The target is a pyrrolo-quinoline quinone repeat domain-containing protein from Myxococcota.

Target sequence: MEAGYRESAAQDRSLLVVAFAARVFGLKPDDGSVAWEHVMSGGGEVEIQVHRGRVFATTGRELHCLDYLTGRVIGKVTVPDRYKGRPTMVIERDRLYLGSAGEVTCFALDDGRVLWSQGFPGRGLGGVALGFPGNLRQADDRGSQ

Starting minibinder sequence: MRSAASAAMDYILRKMPGPTAKLNALLDLAEASDPEDAEEVLFNFRWFAISHPKEAERVLRERLQ

Folding the sequences together gives this model.
């Protein structure tokens, strides 16, 4: 796809995306003023990825796709996980991988449908690190427990 | 910068009543847009549709006739 404006918007870097306390913000990097705010349901930590003019945000229970410039909700999907933990996320090619509580779910980036999930039966419920070469997201360190 | 298609999508998703109306309006917008903008509109359609699968199936089925 080559939309002149759309491709330019996909490479737009005018906002800093900030996420915490079930909220996602778009901030103007020059002065920190808030351009937009999105509230996710429930409490908890939010993991984000900014990709081609979209913000993908998850609490581990839901995955939201937002417009990068406006914060408008494009869509939401439920994450089919059995347990709650701090989520991690990487995007690679046309897929989004979400890790939470010992489970990995793969979503089609194009429409948010679940392609597969892996629960690693019997191997624990800890934080999940995810990685491709050069594209890595570390999990919380749970080794001190 | 926002395109005319992006502004129309914002109106559709924020203002139109209910999922069926929104889904139809997004498809109408994609059909009225050049191919580049249509891809953006169809991305929005697909992500919105996944949250409203019964409405999306009906809308698509009816428009294929």
């Amino acid at each position: 796809m080559e939309a002149g404006y759309r491709e330019s918007a996909a490479q737009d870097r005018s906002l800093l995306v900030v996420a915490f306390a079930a909220r996602v913000f778009g901030l103007k990097p020059d002065d920190g003023s808030v351009a937009w705010e999105h509230v996710m349901s429930g409490g908890g930590e939010v993991e984000i990825q900014v990709h081609r003019g979209r913000v993908f945000a998850t609490t581990g229970r839901e995955l939201h796709c937002l417009d990068y410039l406006t914060g408008r909700v494009i869509g939401k999907v439920t994450v089919p996980d059995r347990y709650k933990g701090r989520p991690t996320m990487v995007i690679e090619r046309d897929r989004l991988y979400l890790g939470s509580a010992g489970e990995v779910t793969c979503f089609a980036l194009d429409d948010g449908r679940v392609l597969w999930s892996q629960g690693f039966p019997g191997r624990g419920l800890g934080g999940v690190a995810l990685g491709f070469p050069g594209n890595l997201r570390q999990a919380d360190d749970r080794g001190s427990q | 910068m926002r395109s005319a298609a992006s502004a129309a999508m914002d109106y559709i998703l924020r203002k139109m009543p209910g999922p069926t109306a929104k889904l139809n309006a997004l498809l109408d917008l994609a059909e009225a847009s050049d191919p580049e903008d249509a891809e953006e509109v169809l991305f929005n359609f697909r992500w919105f549709a996944i949250s409203h699968p019964k409405e999306a199936e009906r809308v698509l089925r009816e428009r294929l006739q």

Every structure and outcome described here is computed, and none has been checked by experiment.

Q: If I give the binder glutamate in place of Ser6, threonine in place of Asn44 and leucine in place of Ile50, does predicted binding go down?

A: No, it holds about steady. Position 6, in helix 1, makes no lasting contact either way. In helix 3, Thr44 rests on target Ile74 as asparagine does, while Leu50 trades target Val77 and Arg113 for Gly112. Binder Glu40 gains salt bridges to target Arg52 and Arg54, but binder Trp47 leaves target Ile74, so gains and losses may cancel. The starting design remains the current lead.

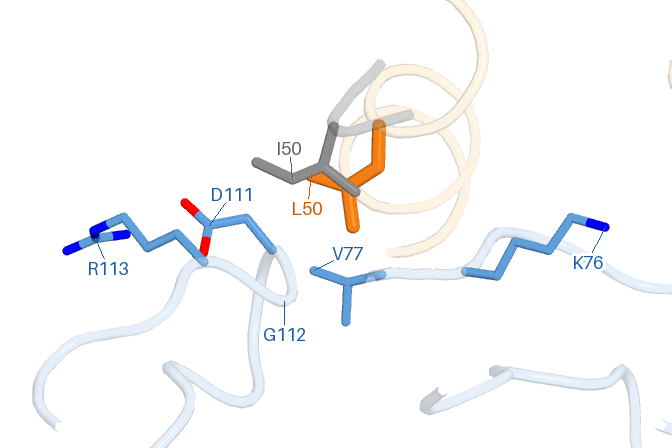
Leucine (orange) in place of Ile50 (gray), with target residues in blue, including Val77, Gly112 and Arg113. These views use one predicted model apiece and draw its polar contacts as dashes; the description keeps to bonds found in a majority of the models.

Q: Consider leucine in place of Arg2, histidine in place of Pro35 and methionine in place of Phe43. Do they raise, lower or preserve predicted binding?

A: They lower it sharply, leaving no reliable placement on the target. In the current lead, Arg2 in the opening loop touches target Thr70, Pro35 has no regular partner, and Phe43 in helix 3 lies against target Arg54, Cys65 and Asp110. Flexible methionine may fill that site less well than a flat ring, though any of the changes could be responsible.

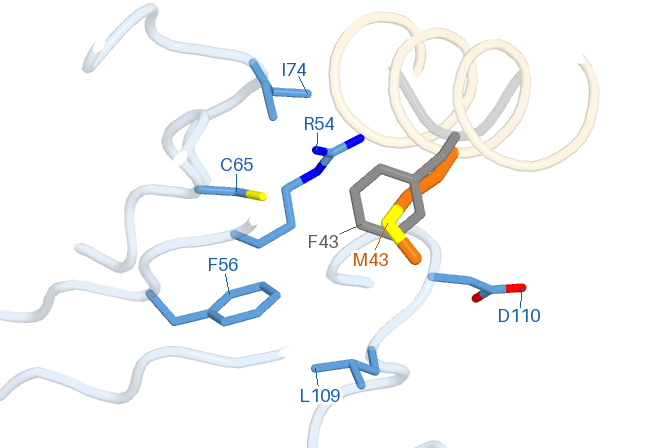
Methionine in place of Phe43, near target Arg54, Cys65 and Asp110.

Q: Are lysine in place of Arg2, arginine in place of Ser6 and leucine in place of Glu40 likely to harm binding?

A: Yes, they are predicted to be very harmful, and the candidate's position is uncertain. Lysine keeps the charge at position 2, but the other changes add a positive charge and remove a negative one. Glu40, in helix 3, grazes target Arg54 in the current lead, so a more positive binder may suit this arginine-rich surface poorly.

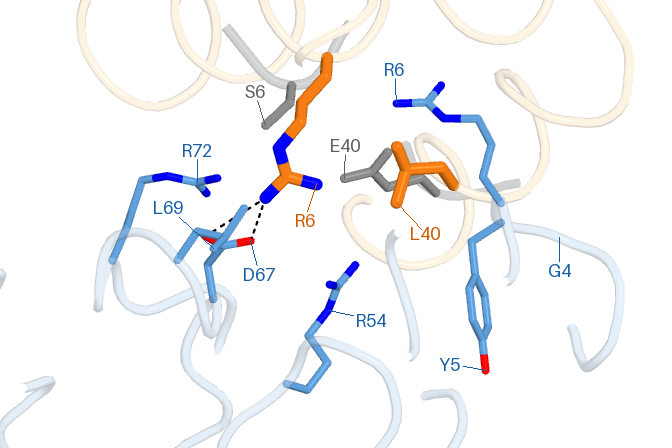
Leucine in place of Glu40 and arginine in place of Ser6, with target Arg6, Arg54 and Arg72.

Q: Would a candidate with methionine in place of Glu36, phenylalanine in place of Ala38 and arginine in place of Glu40 have a weaker predicted grip?

A: Yes, it is modelled as weaker, without a dependable binding position. All three sit in helix 3, where Ala38 has no steady partner. The two glutamates lightly touch target Arg6 and Arg54, so removing one charge and reversing the other plausibly replaces attraction with repulsion.

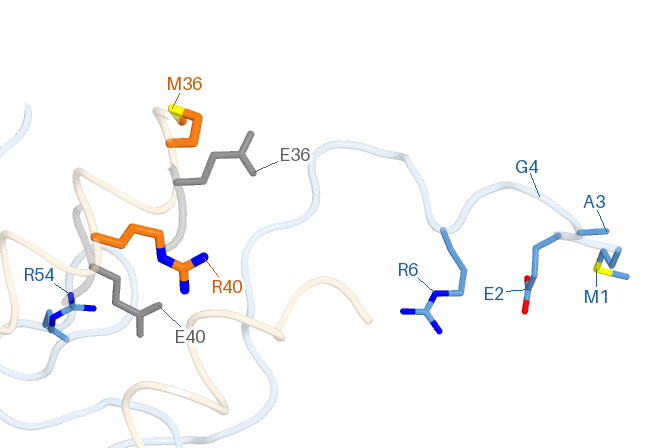
Methionine in place of Glu36 and arginine in place of Glu40, with target Arg6 and Arg54.

Q: With glutamine in place of Met1, methionine in place of Glu39 and isoleucine in place of Arg46, would the binder be expected to hold on more firmly?

A: No, far less firmly in the prediction, which finds no convincing fit. Met1 only brushes target Leu69, and Glu39 has no stable contact. Arg46, in helix 3, lies along target Asp110 and Asp111 and hydrogen-bonds to the Asp110 backbone. Isoleucine's side chain offers neither that bond nor a charge suited to this acidic loop, making it the likeliest cause.

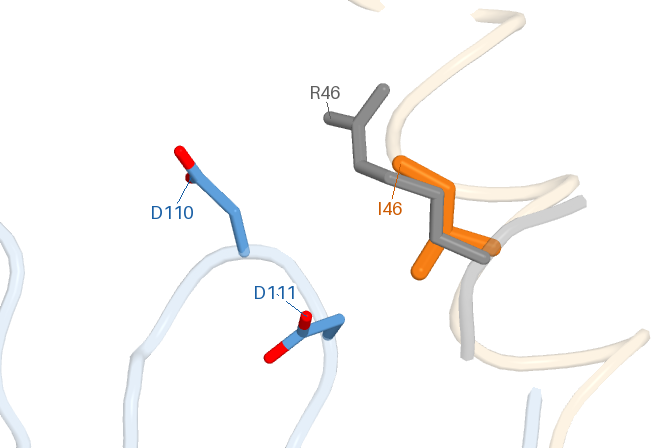
Isoleucine in place of Arg46, beside target Asp110 and Asp111.

Q: Are glutamine in place of Met9, isoleucine in place of Pro35 and tyrosine in place of Ser51 a predicted upgrade over the current lead?

A: No, they are a predicted downgrade, with no trustworthy arrangement of the pair. Of the replaced residues, only Ser51 in helix 3 holds the target, through a hydrogen bond to the backbone of target Lys76. A bulky ring may not fit so close to that strand.

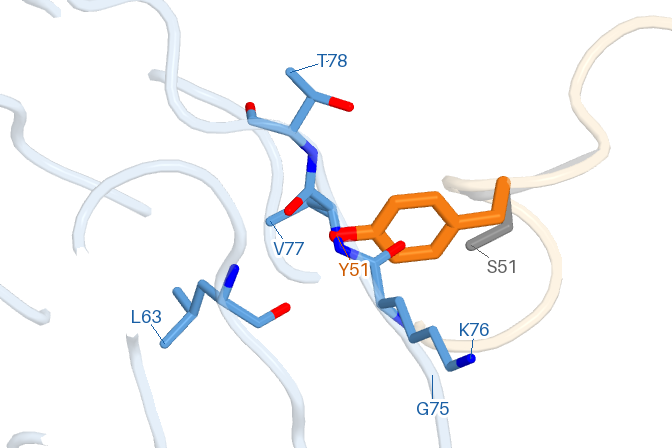
Tyrosine in place of Ser51, overlaid on the earlier design's pose near target Gly75, Lys76 and Val77.

Q: If I introduce leucine in place of Phe43 and arginine in place of Asn44, does predicted binding go down?

A: Yes, it drops, and the binder's placement becomes doubtful. Asn44's contact with target Ile74 is at stake, as is Phe43's with target Arg54, Cys65 and Asp110. Both candidates lacking the ring at 43 fare poorly, which suggests that it matters without isolating it.

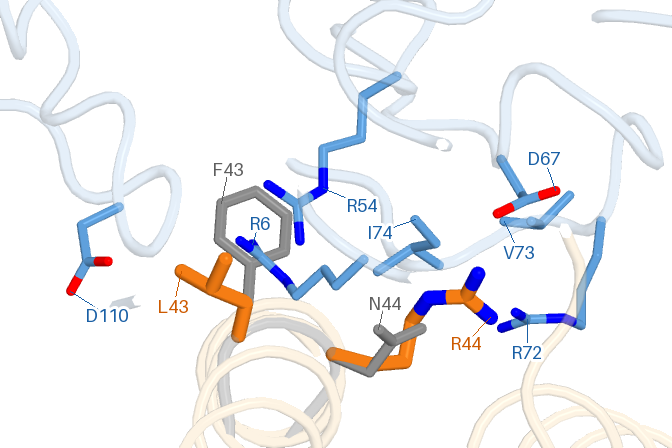
Leucine in place of Phe43 and arginine in place of Asn44, overlaid on the earlier design's pose near target Arg54, Asp67 and Ile74.

Q: Consider asparagine in place of Arg2, lysine in place of Leu13 and asparagine in place of Ile50. What happens to predicted binding?

A: It rises, and this candidate becomes the current lead. Asn2 gives up the contact with target Thr70. In helix 1, Leu13 only skims target Arg72 and Val73, whereas Lys13 hydrogen-bonds to the Val73 backbone. Asn50 leaves target Val77, keeps Arg113 and bonds to the backbone of Asp111 and Gly112. Binder Glu40 also pairs with target Arg54. Polar side chains probably suit these exposed backbone groups better than hydrocarbon does.

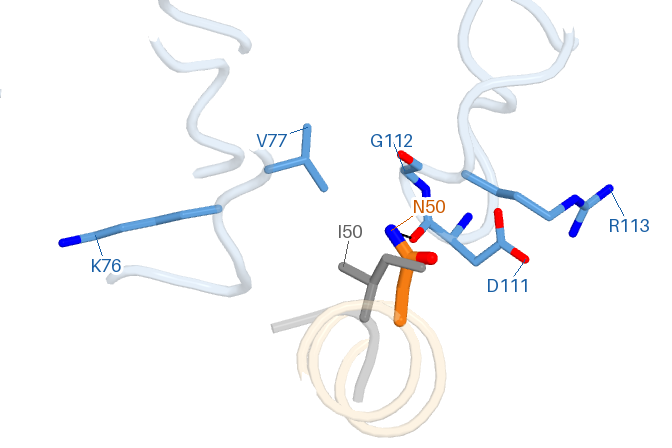
Asparagine in place of Ile50, near target Asp111, Gly112 and Arg113.

Q: Are glutamate in place of Asp10, proline in place of Asn50 and tyrosine in place of Ser51 likely to harm binding?

A: Yes, the predicted harm is large, and no clear binding position emerges. Glutamate lengthens the helix 1 side chain that pairs with target Arg72. Proline cannot make Asn50's hydrogen bonds and tends to distort a helix, while tyrosine again puts bulk beside target Lys76. Each could contribute.

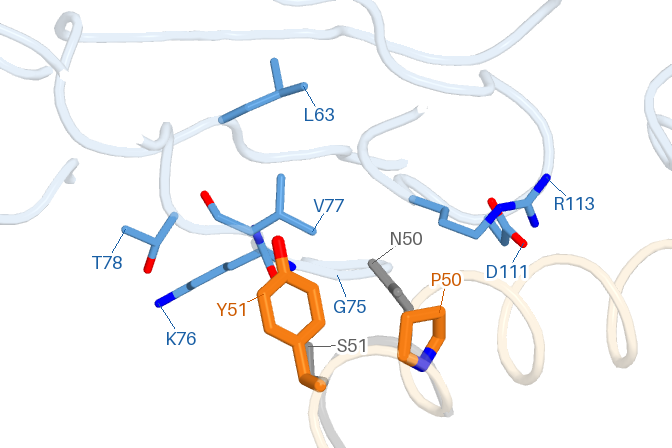
Proline in place of Asn50 and tyrosine in place of Ser51, overlaid on the earlier design's pose near target Lys76, Asp111 and Arg113.

Q: Would alanine in place of Met9, arginine in place of Asn44 and glutamate in place of Ser51 hurt the predicted grip?

A: No, they are expected to improve it, and all three are carried forward. Position 9 stays clear of the target. Arg44 keeps the contact with target Ile74 and reaches Asp67 to form a salt bridge, while Glu51 preserves the bond to the target's Lys76 backbone. Binder Lys13 adds a bond to the target's Ile74 backbone. Arginine at 44 is thus workable here, which points to Leu43, or the different background, in its earlier setback.

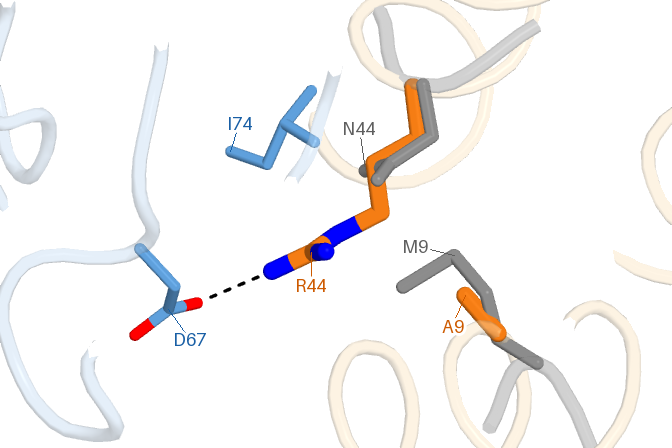
Arginine in place of Asn44 and alanine in place of Met9, with target Asp67 and Ile74.

Q: With valine in place of Ser6 and tyrosine in place of His52, would the binder be expected to hold on more firmly?

A: Yes, more firmly in the prediction, making this the current lead. Direct contacts explain little: Val6 just grazes target Asp67, as serine does, and position 52, in the loop after helix 3, has no steady partner. The benefit may be indirect, since binder Asn2 now hydrogen-bonds to target Asp67 and binder Glu40 no longer sits close to that like charge.

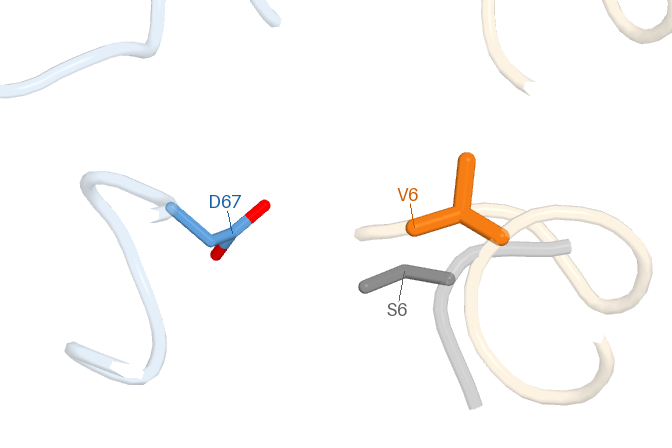
Valine in place of Ser6, near target Asp67.

Q: Are glutamate in place of Arg14, arginine in place of Pro53 and glycine in place of Leu64 a predicted upgrade?

A: No, a predicted downgrade. In helix 1, Glu14 turns a repulsion with target Arg72 into a salt bridge, so that contact does not explain the result. In helix 4, Arg53 brushes target Arg113, another positive residue, and position 64 stays out of contact. Losing proline and adding flexible glycine may unsettle that helix.

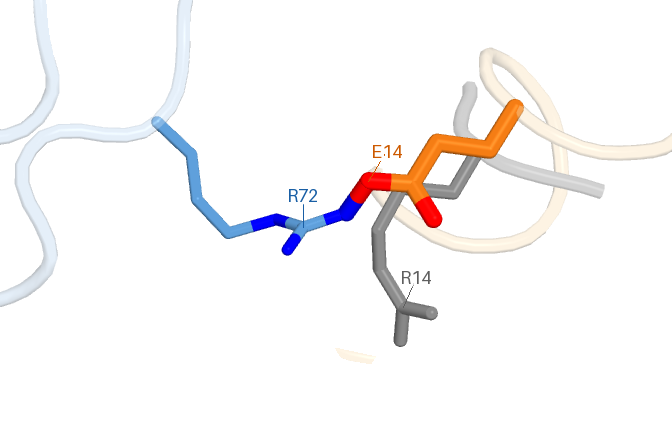
Glutamate in place of Arg14, beside target Arg72.

Q: If I introduce aspartate in place of Ser3, histidine in place of Lys13 and valine in place of Arg14, does predicted binding go down?

A: Yes, it drops steeply. Asp3, in the opening loop, gains only a faint touch on target Tyr5, and Val14 removes the repulsion with target Arg72. Shorter His13, however, loses both of lysine's bonds to the backbone of target Val73 and Ile74, and binder Asn2 lets go of target Asp67. These losses probably outweigh the relief.

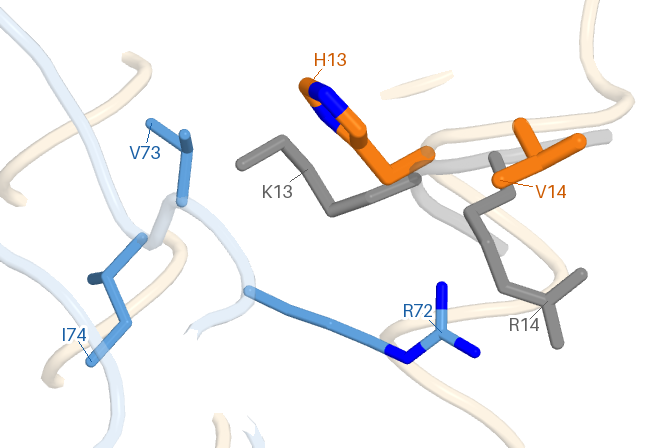
Histidine in place of Lys13 and valine in place of Arg14, with target Arg72, Val73 and Ile74.

Q: Consider glutamate in place of both Ala7 and Arg14. Does this raise, lower or preserve predicted binding?

A: It raises it, and the candidate becomes the current lead. Neither helix 1 glutamate holds the target steadily, so the gain may come from ending the repulsion with target Arg72 and making the binder more negative. Binder Phe48 also gains a backbone-to-backbone hydrogen bond with target Ile74. The earlier loss with Glu14 now looks more attributable to the helix 4 changes.

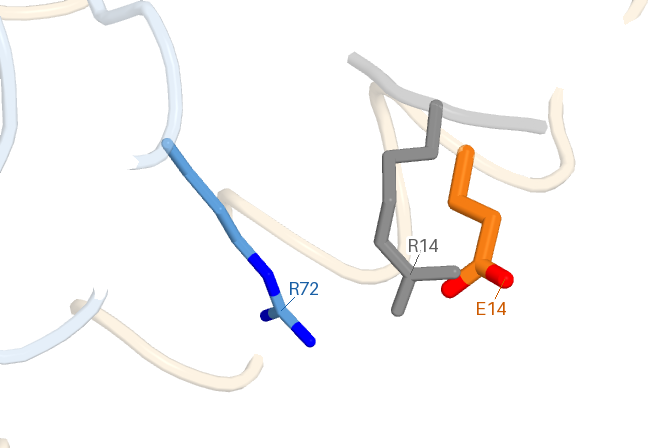
Glutamate in place of Arg14, with target Arg72.

Q: Are tryptophan in place of Phe43, histidine in place of Arg44 and methionine in place of Phe48 likely to harm binding?

A: Yes, severe harm is predicted from these helix 3 changes. Trp43 extends its contacts to target Phe56 and Leu109, but His44, though still on target Ile74, loses the salt bridge to Asp67. Met48 loses the backbone bond to target Ile74, and binder Asn2 detaches too. The wider ring apparently fails to compensate and might itself shift the helix.

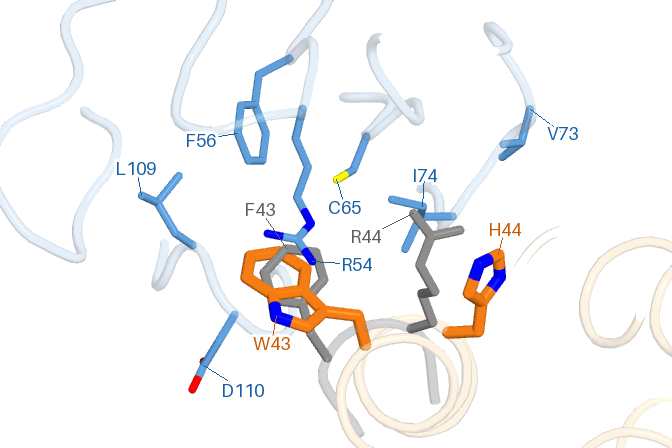
Tryptophan in place of Phe43 and histidine in place of Arg44, with target Arg54, Phe56, Ile74 and Leu109.

Q: Would arginine in place of Asn2 and glutamine in place of Glu51 hurt the predicted grip?

A: Yes, they are modelled to weaken it. Arg2 upgrades the hydrogen bond with target Asp67 to a salt bridge but approaches positive target Arg72. Gln51 bonds to the backbone of target Lys76 yet lacks a charge to complement that lysine. Binder Arg44 also nears target Arg54, while contacts with target Val77 and the Phe48 backbone bond disappear. Less favorable charges and a shifted fit may both contribute.

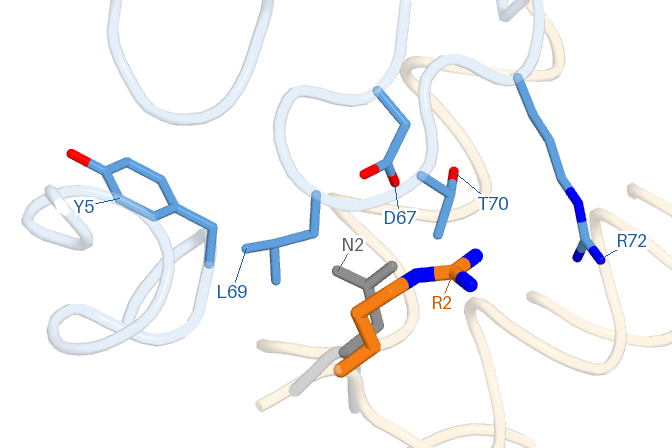
Arginine in place of Asn2, near target Asp67, Leu69, Thr70 and Arg72.

Q: With tyrosine in place of Lys13, tryptophan in place of Asp37 and asparagine in place of Trp47, would the binder be expected to hold on more firmly?

A: No, far less firmly in the prediction, with no credible placement. The changes remove Lys13's bonds to the target backbone, Asp37's salt bridge to target Arg6 and the large ring of Trp47. That ring, on helix 3, covers target Phe56, Leu63, Cys65, Ile74 and Val77, a largely hydrophobic patch that small, polar asparagine seems unlikely to fill.

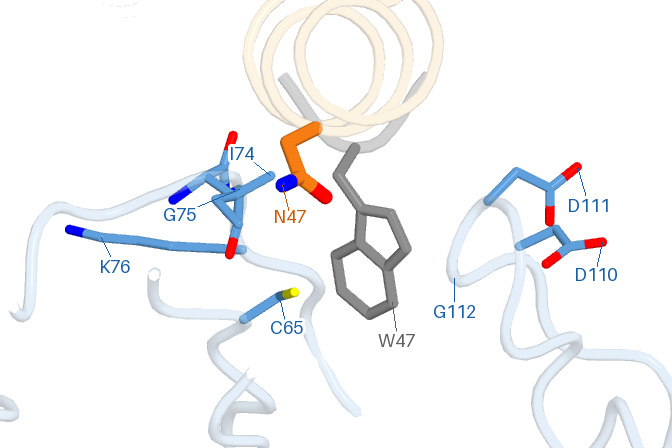
Asparagine in place of Trp47, overlaid on the earlier design's pose near target Cys65, Ile74 and Gly112.

Q: Which design comes out best?

A: The candidate that adds Glu7 and Glu14, while inheriting Asn2, Val6, Ala9, Lys13, Arg44, Asn50, Glu51 and Tyr52. It is predicted to bind far better than the start, with a confidently modelled interface.

Its sequence: MNSAAVEAADYIKEKMPGPTAKLNALLDLAEASDPEDAEEVLFRFRWFANEYPKEAERVLRERLQ

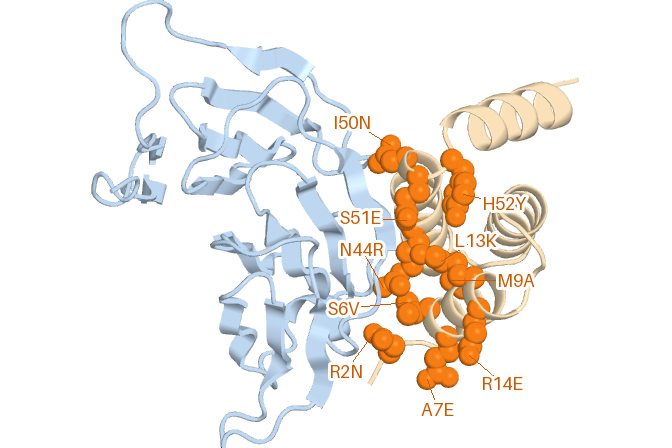
The final complex, with the target pale blue, the binder pale orange and side chains that differ from the start as orange spheres.

Q: What does this target want from a binder?

A: The predictions favor an aromatic core on binder helix 3, with Trp47 on the target's hydrophobic strand surface and Phe43 beside it. Around that core, they favor side chains that hydrogen-bond to exposed target backbone: binder Lys13 to Val73 and Ile74, Arg46 to Asp110, and Asn50 to Asp111.

They also favor matched charges. Binder Asp34, Glu36 and Asp37 meet target Arg6, binder Glu40 meets target Arg54, and binder Asp10 meets target Arg72. Target Asp67 takes binder Arg44 and neutral Asn2, while binder Glu51 rests against target Lys76.

Candidates fare worse in prediction when they replace either core ring, strip helix 3 of acids, lose Lys13 or Arg46, put proline at 50 or tyrosine at 51, or bring arginine back near target Arg72. Since changes come in groups, these preferences are inferred from combinations.